# Designing a minibinder for a Methylocaldum hydrogenase expression/formation protein

The target is a hydrogenase expression/formation protein from Methylocaldum, or possibly one domain of it.

Target sequence: MSLSNIFDRLVRNPSVTAVDREGLAEFAARHPQCLVGFFTDPKAHPENTDLAVVLPELLRAFPSLRAAVLKPEAVVATARDYGVAVFPALVFLDEGQVSKIMARIQAWADYHSQIQQWLEPKA

Starting binder: FSPEQEELLAELREFAARGEVTPEQKAEVARKFRALRRKYGDPAFAFEAVRILRKVSDEFADELVDEI

The two are predicted to dock like this:
């Protein structure tokens, strides 16, 4: 699967929005808690395909959650702004600020538990 | 995980430890994988199987990912 095909698959999900650097800032303003996906070429790093399949399942498990995915041409430059050094990566944003970075493919249970804890109301 | 799911994951971990898997073993694993996904519908199991296989064969891991 190519990076273009990964991107096309992801944007078919109604809970996923394709963004560039500026669009991500606007997206984060609209969604105080959101996920951001950073993907690179799956032919070089097959784990990019794995996260591309995991993310829609996470959004299905948490129906109110929204994700932005960086357009291929914007991914590397934007990654520096958010402290992402290793791909693929899933970034948790709170009011536009990085709360957590899960880089490389992780276990489903880890993604699910981290999101669940992150979405829990604070006392 | 169910006992059946744990058994398949243990089999995959054995393949990872040996570093090789035959075409016949791939076909058997693929059948078991599909059956367990239909029976339980568990994303955690499916993605864990892919993670283990990626340590052995990117081709085999990609085949399982394509079924998800």
């Amino acid at each position: 699967m190519s990076l273009s095909n990964i991107f096309d698959r992801l944007v078919r999900n109604p809970s996923v929005t394709a963004v560039d650097r500026e669009g991500l800032a606007e997206f984060a303003a609209r969604h105080p808690q959101c996920l951001v996906g950073f993907f690179t070429d799956p032919k070089a790093h097959p784990e990019n395909t794995d996260l591309a399949v995991v993310l829609p399942e996470l959004l299905r498990a948490f129906p109110s959650l929204r994700a932005a995915v960086l357009k291929p041409e914007a991914v590397v430059a934007t990654a520096r702004d958010y402290g992402v050094a290793v791909f693929p990566a899933l970034v948790f944003l709170d009011e536009g600020q990085v709360s957590k970075i899960m880089a490389r493919i992780q276990a489903w249970a880890d993604y699910h538990s981290q999101i669940q804890q992150w979405l829990e109301p604070k006392a | 995980f169910s006992p059946e799911q744990e058994e398949l994951l243990a089999e995959l971990r054995e393949f990872a430890a040996r570093g090789e898997v035959t075409p016949e073993q791939k076909a058997e694993v693929a059948r078991k994988f599909r059956a367990l996904r239909r029976k339980y519908g568990d994303p955690a199991f499916a993605f864990e199987a892919v993670r283990i296989l990626r340590k052995v064969s990117d081709e085999f891991a990609d085949e399982l990912v394509d079924e998800i």

Every structure and every shift in binding described here is a computed prediction that no measurement has confirmed.

## Helix 3 and the target surface from P46 to W108

What happens with A44V and I68V together? Binder A44, in helix 3, rests against target W108, and the terminal I68 against target V53. Computed binding stays about level, so the starting design remains the incumbent. Both valines keep those partners. V44 and binder P43 also reach target E57, while binder E48 meets W108 and hydrogen bonds to its backbone. Extra contacts need not add up to a gain.

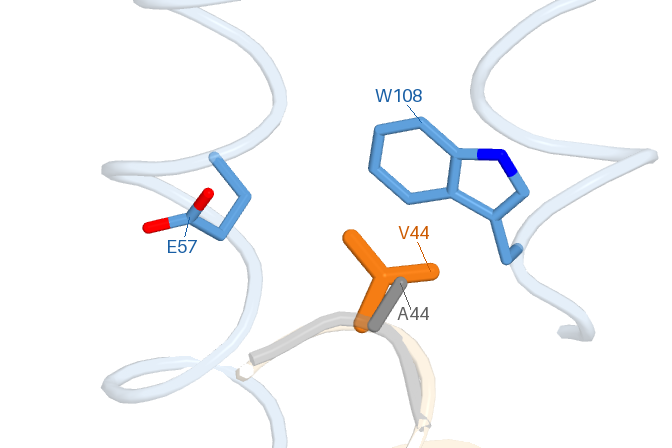
A44V beside target E57 and W108, with the old side chain in gray, the new one in orange and target residues in blue. The close-ups each come from a single predicted structure, whose polar contacts are dashed; the discussion ignores those that don't recur across predictions.

Can an aromatic ring stand in for arginine, as in R54F? Binder R54, in helix 3, lies against target P46 and D50 and forms a salt bridge with D50. The modelled interaction gets weaker. The variant has no reliable placement on the target, so its contacts are unknown, but phenylalanine cannot pair with an acid, which is a likely cause.

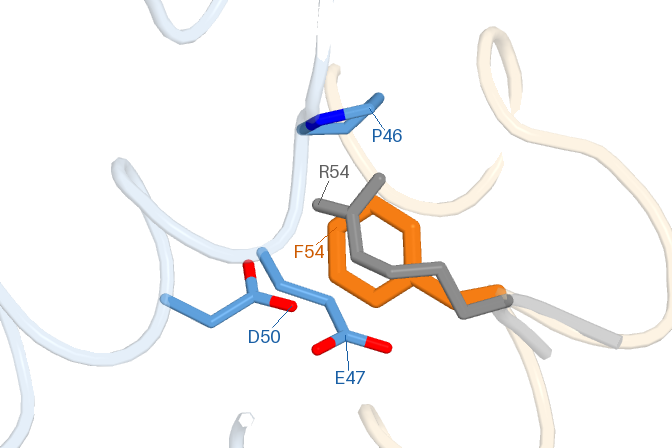
R54F overlaid on the earlier pose, near target P46, E47 and D50.

What if the charge stays, with R54K alongside D58N? R54 supplies the bridge to target D50, and binder D58, in helix 4, touches target P46. This variant is a poorer predicted binder, and its pose is uncertain. Lysine may lack the reach and broad hydrogen-bonding head of arginine, though D58N could equally be responsible.

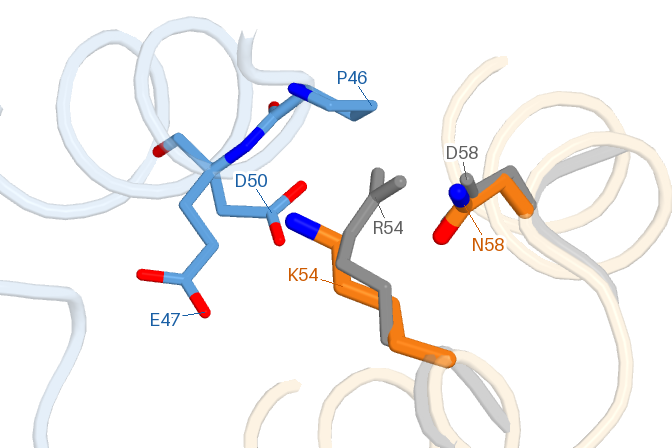
R54K and D58N overlaid on the earlier pose, near target P46, E47 and D50.

How does the middle of helix 3 respond to V50A and R51Y? Binder V50 only grazes target D50, while binder R51 leans on target A107. Computed binding goes down, and no dependable pose emerges. Alanine may leave a gap, or a rigid tyrosine may fit badly where a flexible arginine lay. The trial cannot separate the two.

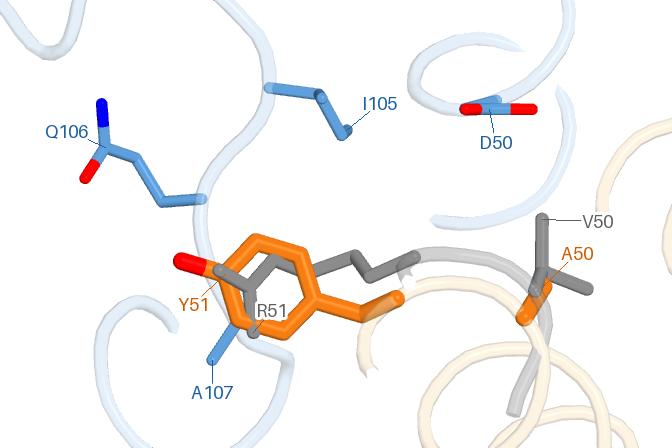
V50A and R51Y near target D50, I105, Q106 and A107.

What does F47V do? Binder F47, in helix 3, nestles among target V53, V54, E57 and W108. The modelled interface deteriorates, leaving the binder's position in doubt. Valine is hydrophobic too, but probably too short to span this largely nonpolar patch.

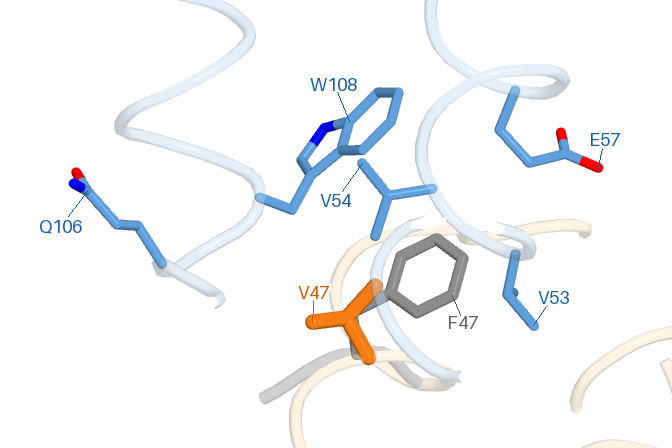
F47V among target V53, V54, E57, Q106 and W108.

And P43V with R54T? Binder P43 sits against target W108, and R54 pairs with target D50. The result is a poorer predicted binder that cannot be docked with confidence. Threonine is short and neutral, so losing the salt bridge is a plausible reason, although P43V may contribute.

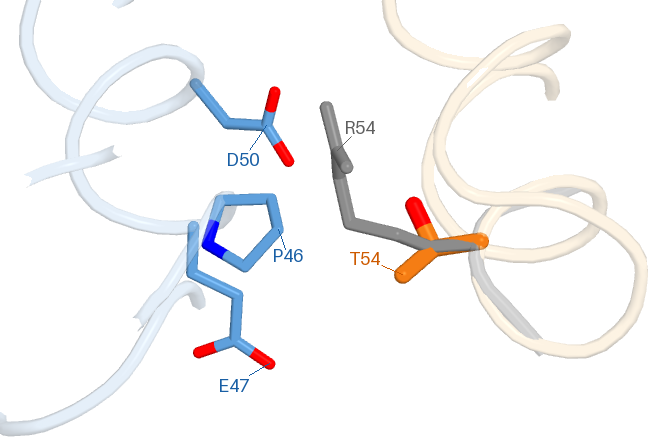
R54T overlaid on the earlier pose, near target P46, E47 and D50.

Where do A44L and I68Q lead? The original binder residues touch target W108 and V53, respectively. The modelled interaction weakens, and the pose is unresolved. Leucine may crowd the tryptophan, or polar glutamine may suit V53 poorly. The starting design is still the incumbent.

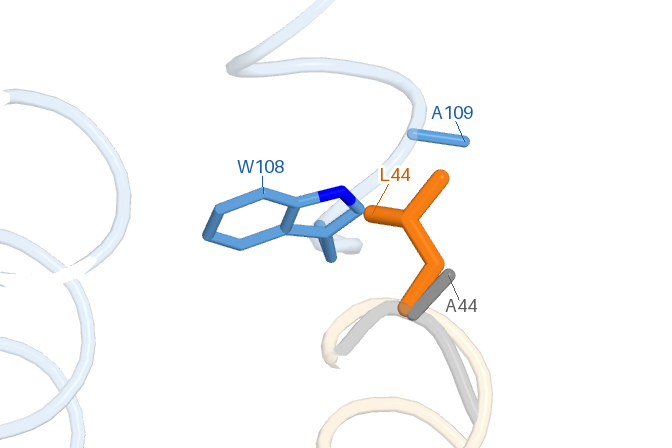
A44L overlaid on the earlier pose, near target W108 and A109.

## The edges and center of the contact face

What comes of V21I and P43G? Binder V21 lies in a loop with no lasting target contact, while P43 meets target W108. Computed binding goes up, and both substitutions enter the new incumbent. I21 stays clear of the target, and G43 merely brushes target E57. Elsewhere, binder F47 reaches target Y111, R51 reaches target I105, and E48 hydrogen bonds to the backbone of target W108. Binder R54 lies less closely against target D50 but keeps its salt bridge. Removing the proline ring may let helix 3 settle differently, though V21I could share the credit.

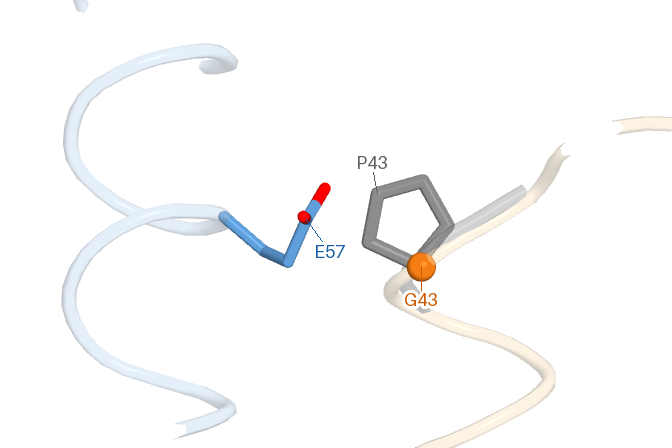
P43G near target E57, with the old binder overlaid on the new pose.

What about F47L, R54E, D58N and I68V at once? Binder F47 now contacts target D50, V54, I105, W108 and Y111. R54 bridges to target D50 and touches target P46, which D58 skims, and I68 rests on target V53. The modelled interface deteriorates sharply, with no trustworthy pose. Glutamate would put a negative charge opposite D50, and leucine gives up the aromatic ring. Both are suspects, but neither is isolated here.

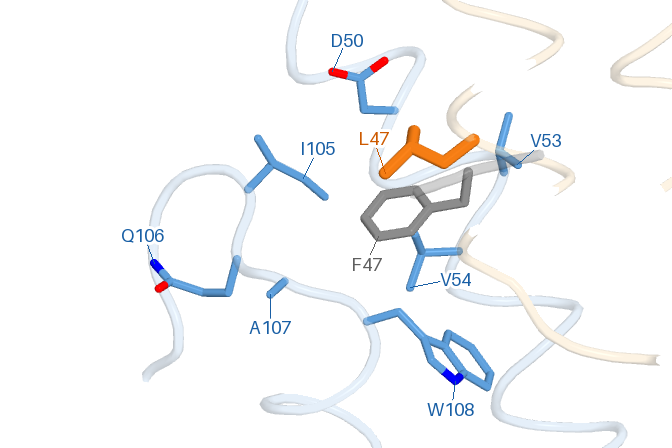
F47L among target D50, V53, V54 and I105 through W108.

How do A44V and I68V fare when joined by E11L and V50I? Binder A44 touches target W108 and I68 touches target V53. V50 grazes target D50, and E11, in helix 1, has no regular partner on the target. The modelled interaction gets stronger, and all four are carried forward. V44 adds target E57 and binder E48 comes to lie against W108, while L11, I50 and V68 behave much like their predecessors. Since the two valines made little difference earlier, the gain may come from L11 or I50 firming up the binder, or from the changed background.

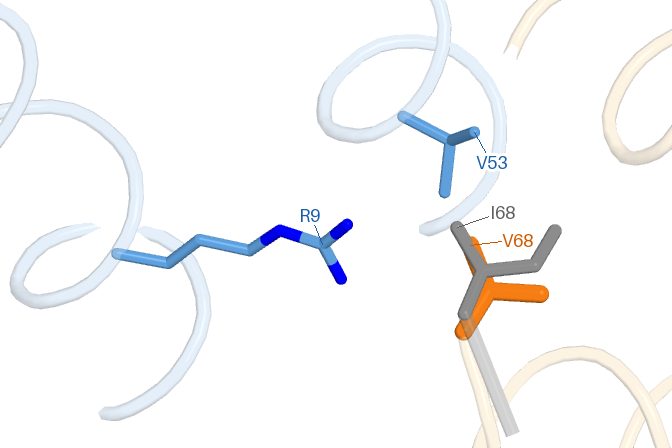
I68V near target R9 and V53.

## The binder's N terminus and helices 2 and 4

Does F1M matter? Binder F1 sits in the N-terminal loop and makes no consistent contact with the target. Computed binding goes up by a large margin, and this variant becomes the incumbent. The methionine makes no consistent contact either. The gain belongs to this single substitution, yet the contacts do not explain it.

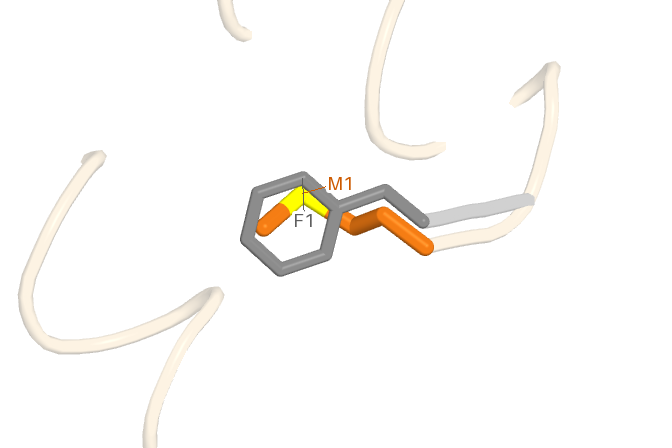
F1M, with no target residue close enough to be drawn.

What follows from R37M, F60L and V65A? Binder R37, in helix 2, and F60, in helix 4, have no persistent target contacts, while V65, also in helix 4, touches target T49. The modelled interface improves, so the incumbent takes all three. M37 and L60 remain off the interface, and the backbone of A65 hydrogen bonds to target R9. Binder F47 regains target V53, and R54 lies against target E47 and D50. Binder V44 loses target E57, and V68 leaves V53. Smaller side chains may allow helix 4 to shift toward R9, but no single substitution can be credited.

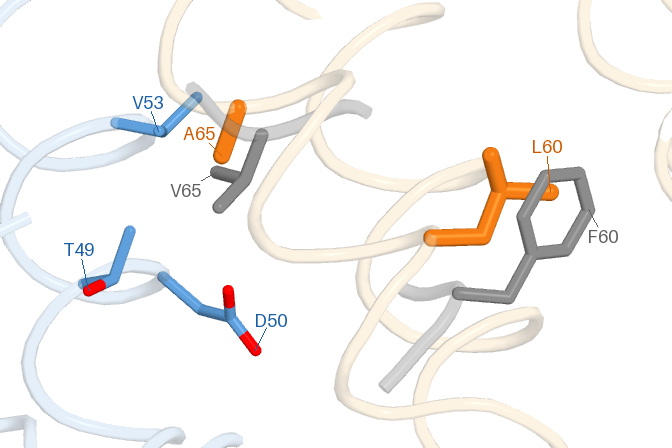
V65A and F60L, with target T49, D50 and V53.

## Around target W108 and away from the interface

Is leucine enough when F47L is made alone? Binder F47 now spans target D50, V53, V54, I105, W108 and Y111. The variant is a much poorer predicted binder, and its placement is unreliable. Taken with F47V, this suggests that the patch needs the size and flat face of a ring as well as hydrophobicity.

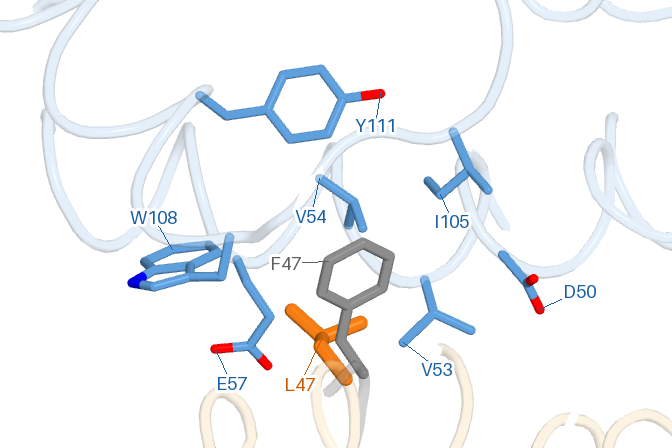
F47L among target D50, V53, V54, E57, I105, W108 and Y111.

What is the effect of E48K with I50A? Binder E48, in helix 3, lies against target W108 and hydrogen bonds to its backbone, while I50 lightly touches target D50. Computed binding goes down steeply, and no clear pose is found. A lysine side chain cannot accept a hydrogen bond from a backbone amide as glutamate can. Alanine at 50 has also appeared in an earlier loss, so it may share the blame.

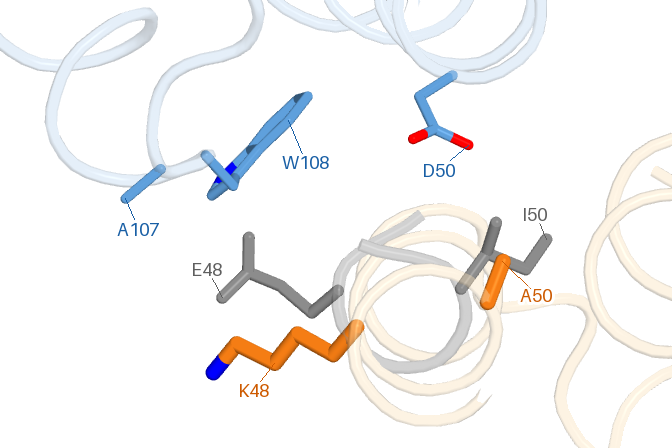
E48K and I50A near target D50, A107 and W108.

What happens with M1F, R13E, E28D and E63Q? These binder residues lie at the N terminus and in helices 1, 2 and 4, and none holds a contact with the target. The modelled interaction gets much weaker. The new residues also stay off the target, while binder V44 picks up target E57 and F47 loses target V53. Those small shifts hardly explain the drop. Undoing F1M fits the earlier result, but the other substitutions may matter too.

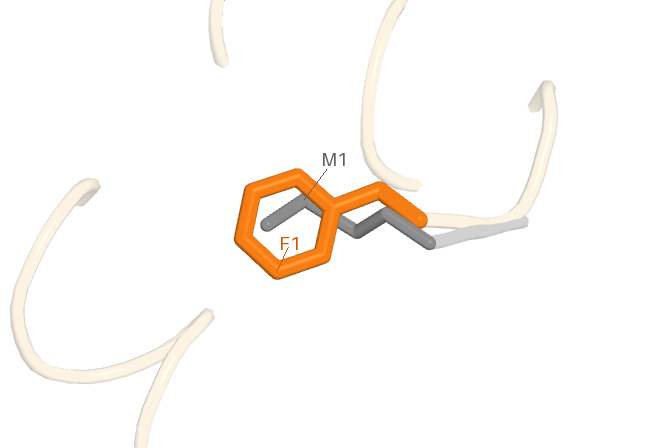
M1F, with no target residue near enough to appear.

Can a neutral amide serve, as in E48N? Binder E48 provides the side-chain contact and backbone hydrogen bond with target W108. The modelled interface deteriorates greatly, and the incumbent stands. N48 only skims W108, and the hydrogen bond is gone. Binder F47 loses target V53, R54 loses target E47 and D58 loses target P46, although V44 gains target E57 and R51 gains target Q106. Glutamate's length, charge or both seem to hold this part of helix 3 in place.

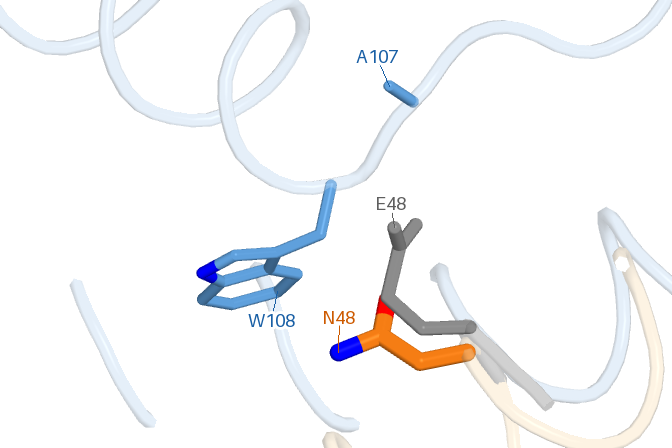
E48N beside target A107 and W108.

## The whole interface

The best design is the incumbent formed by R37M, F60L and V65A, which also carries F1M, E11L, V21I, P43G, A44V, V50I and I68V. It is a far better predicted binder than the start, and its interface is modelled with confidence.

Final binder: MSPEQEELLALLREFAARGEITPEQKAEVARKFRALMRKYGDGVFAFEAIRILRKVSDELADELADEV

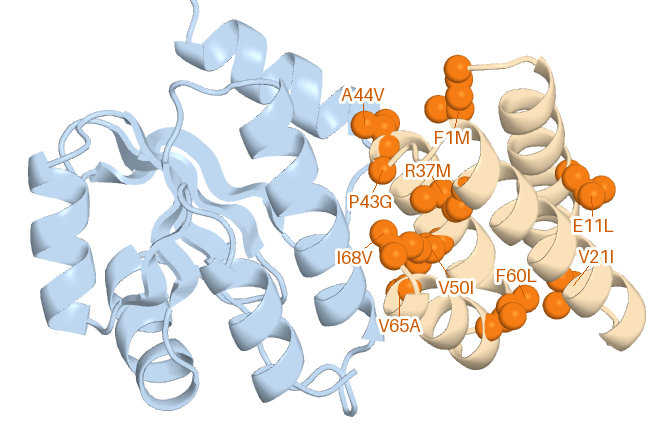
The final complex, with the target in pale blue, the binder in pale orange and side chains that differ from the start as orange spheres.

The predictions favor a binder whose helix 3 carries the interface through positions 47, 48 and 54. Position 47 needs a large aromatic side chain, here phenylalanine, on the patch formed by target V53, V54, I105, W108 and Y111. Position 48 favors glutamate, which reaches the backbone of target W108. Position 54 favors arginine, paired with target D50 and lying along target P46 and E47.

Around these, the favored design has binder V44 against target W108, R51 across target I105 and A107, and D58 at target P46. The backbones of binder A65 and V68 hydrogen bond to target R9, and binder D66 touches target M1. Binder G43 and I50 also feature, but none of these supporting residues was tested alone. Methionine at binder position 1 is strongly favored over phenylalanine, for reasons the contacts do not reveal.

The predictions argue against smaller aliphatic residues at 47, a shorter neutral or a positive side chain at 48, and the replacements tried for arginine at 54. With less certainty, because they came only in combinations, they also discourage alanine at 50, tyrosine at 51, leucine at 44, asparagine at 58 and glutamine at 68.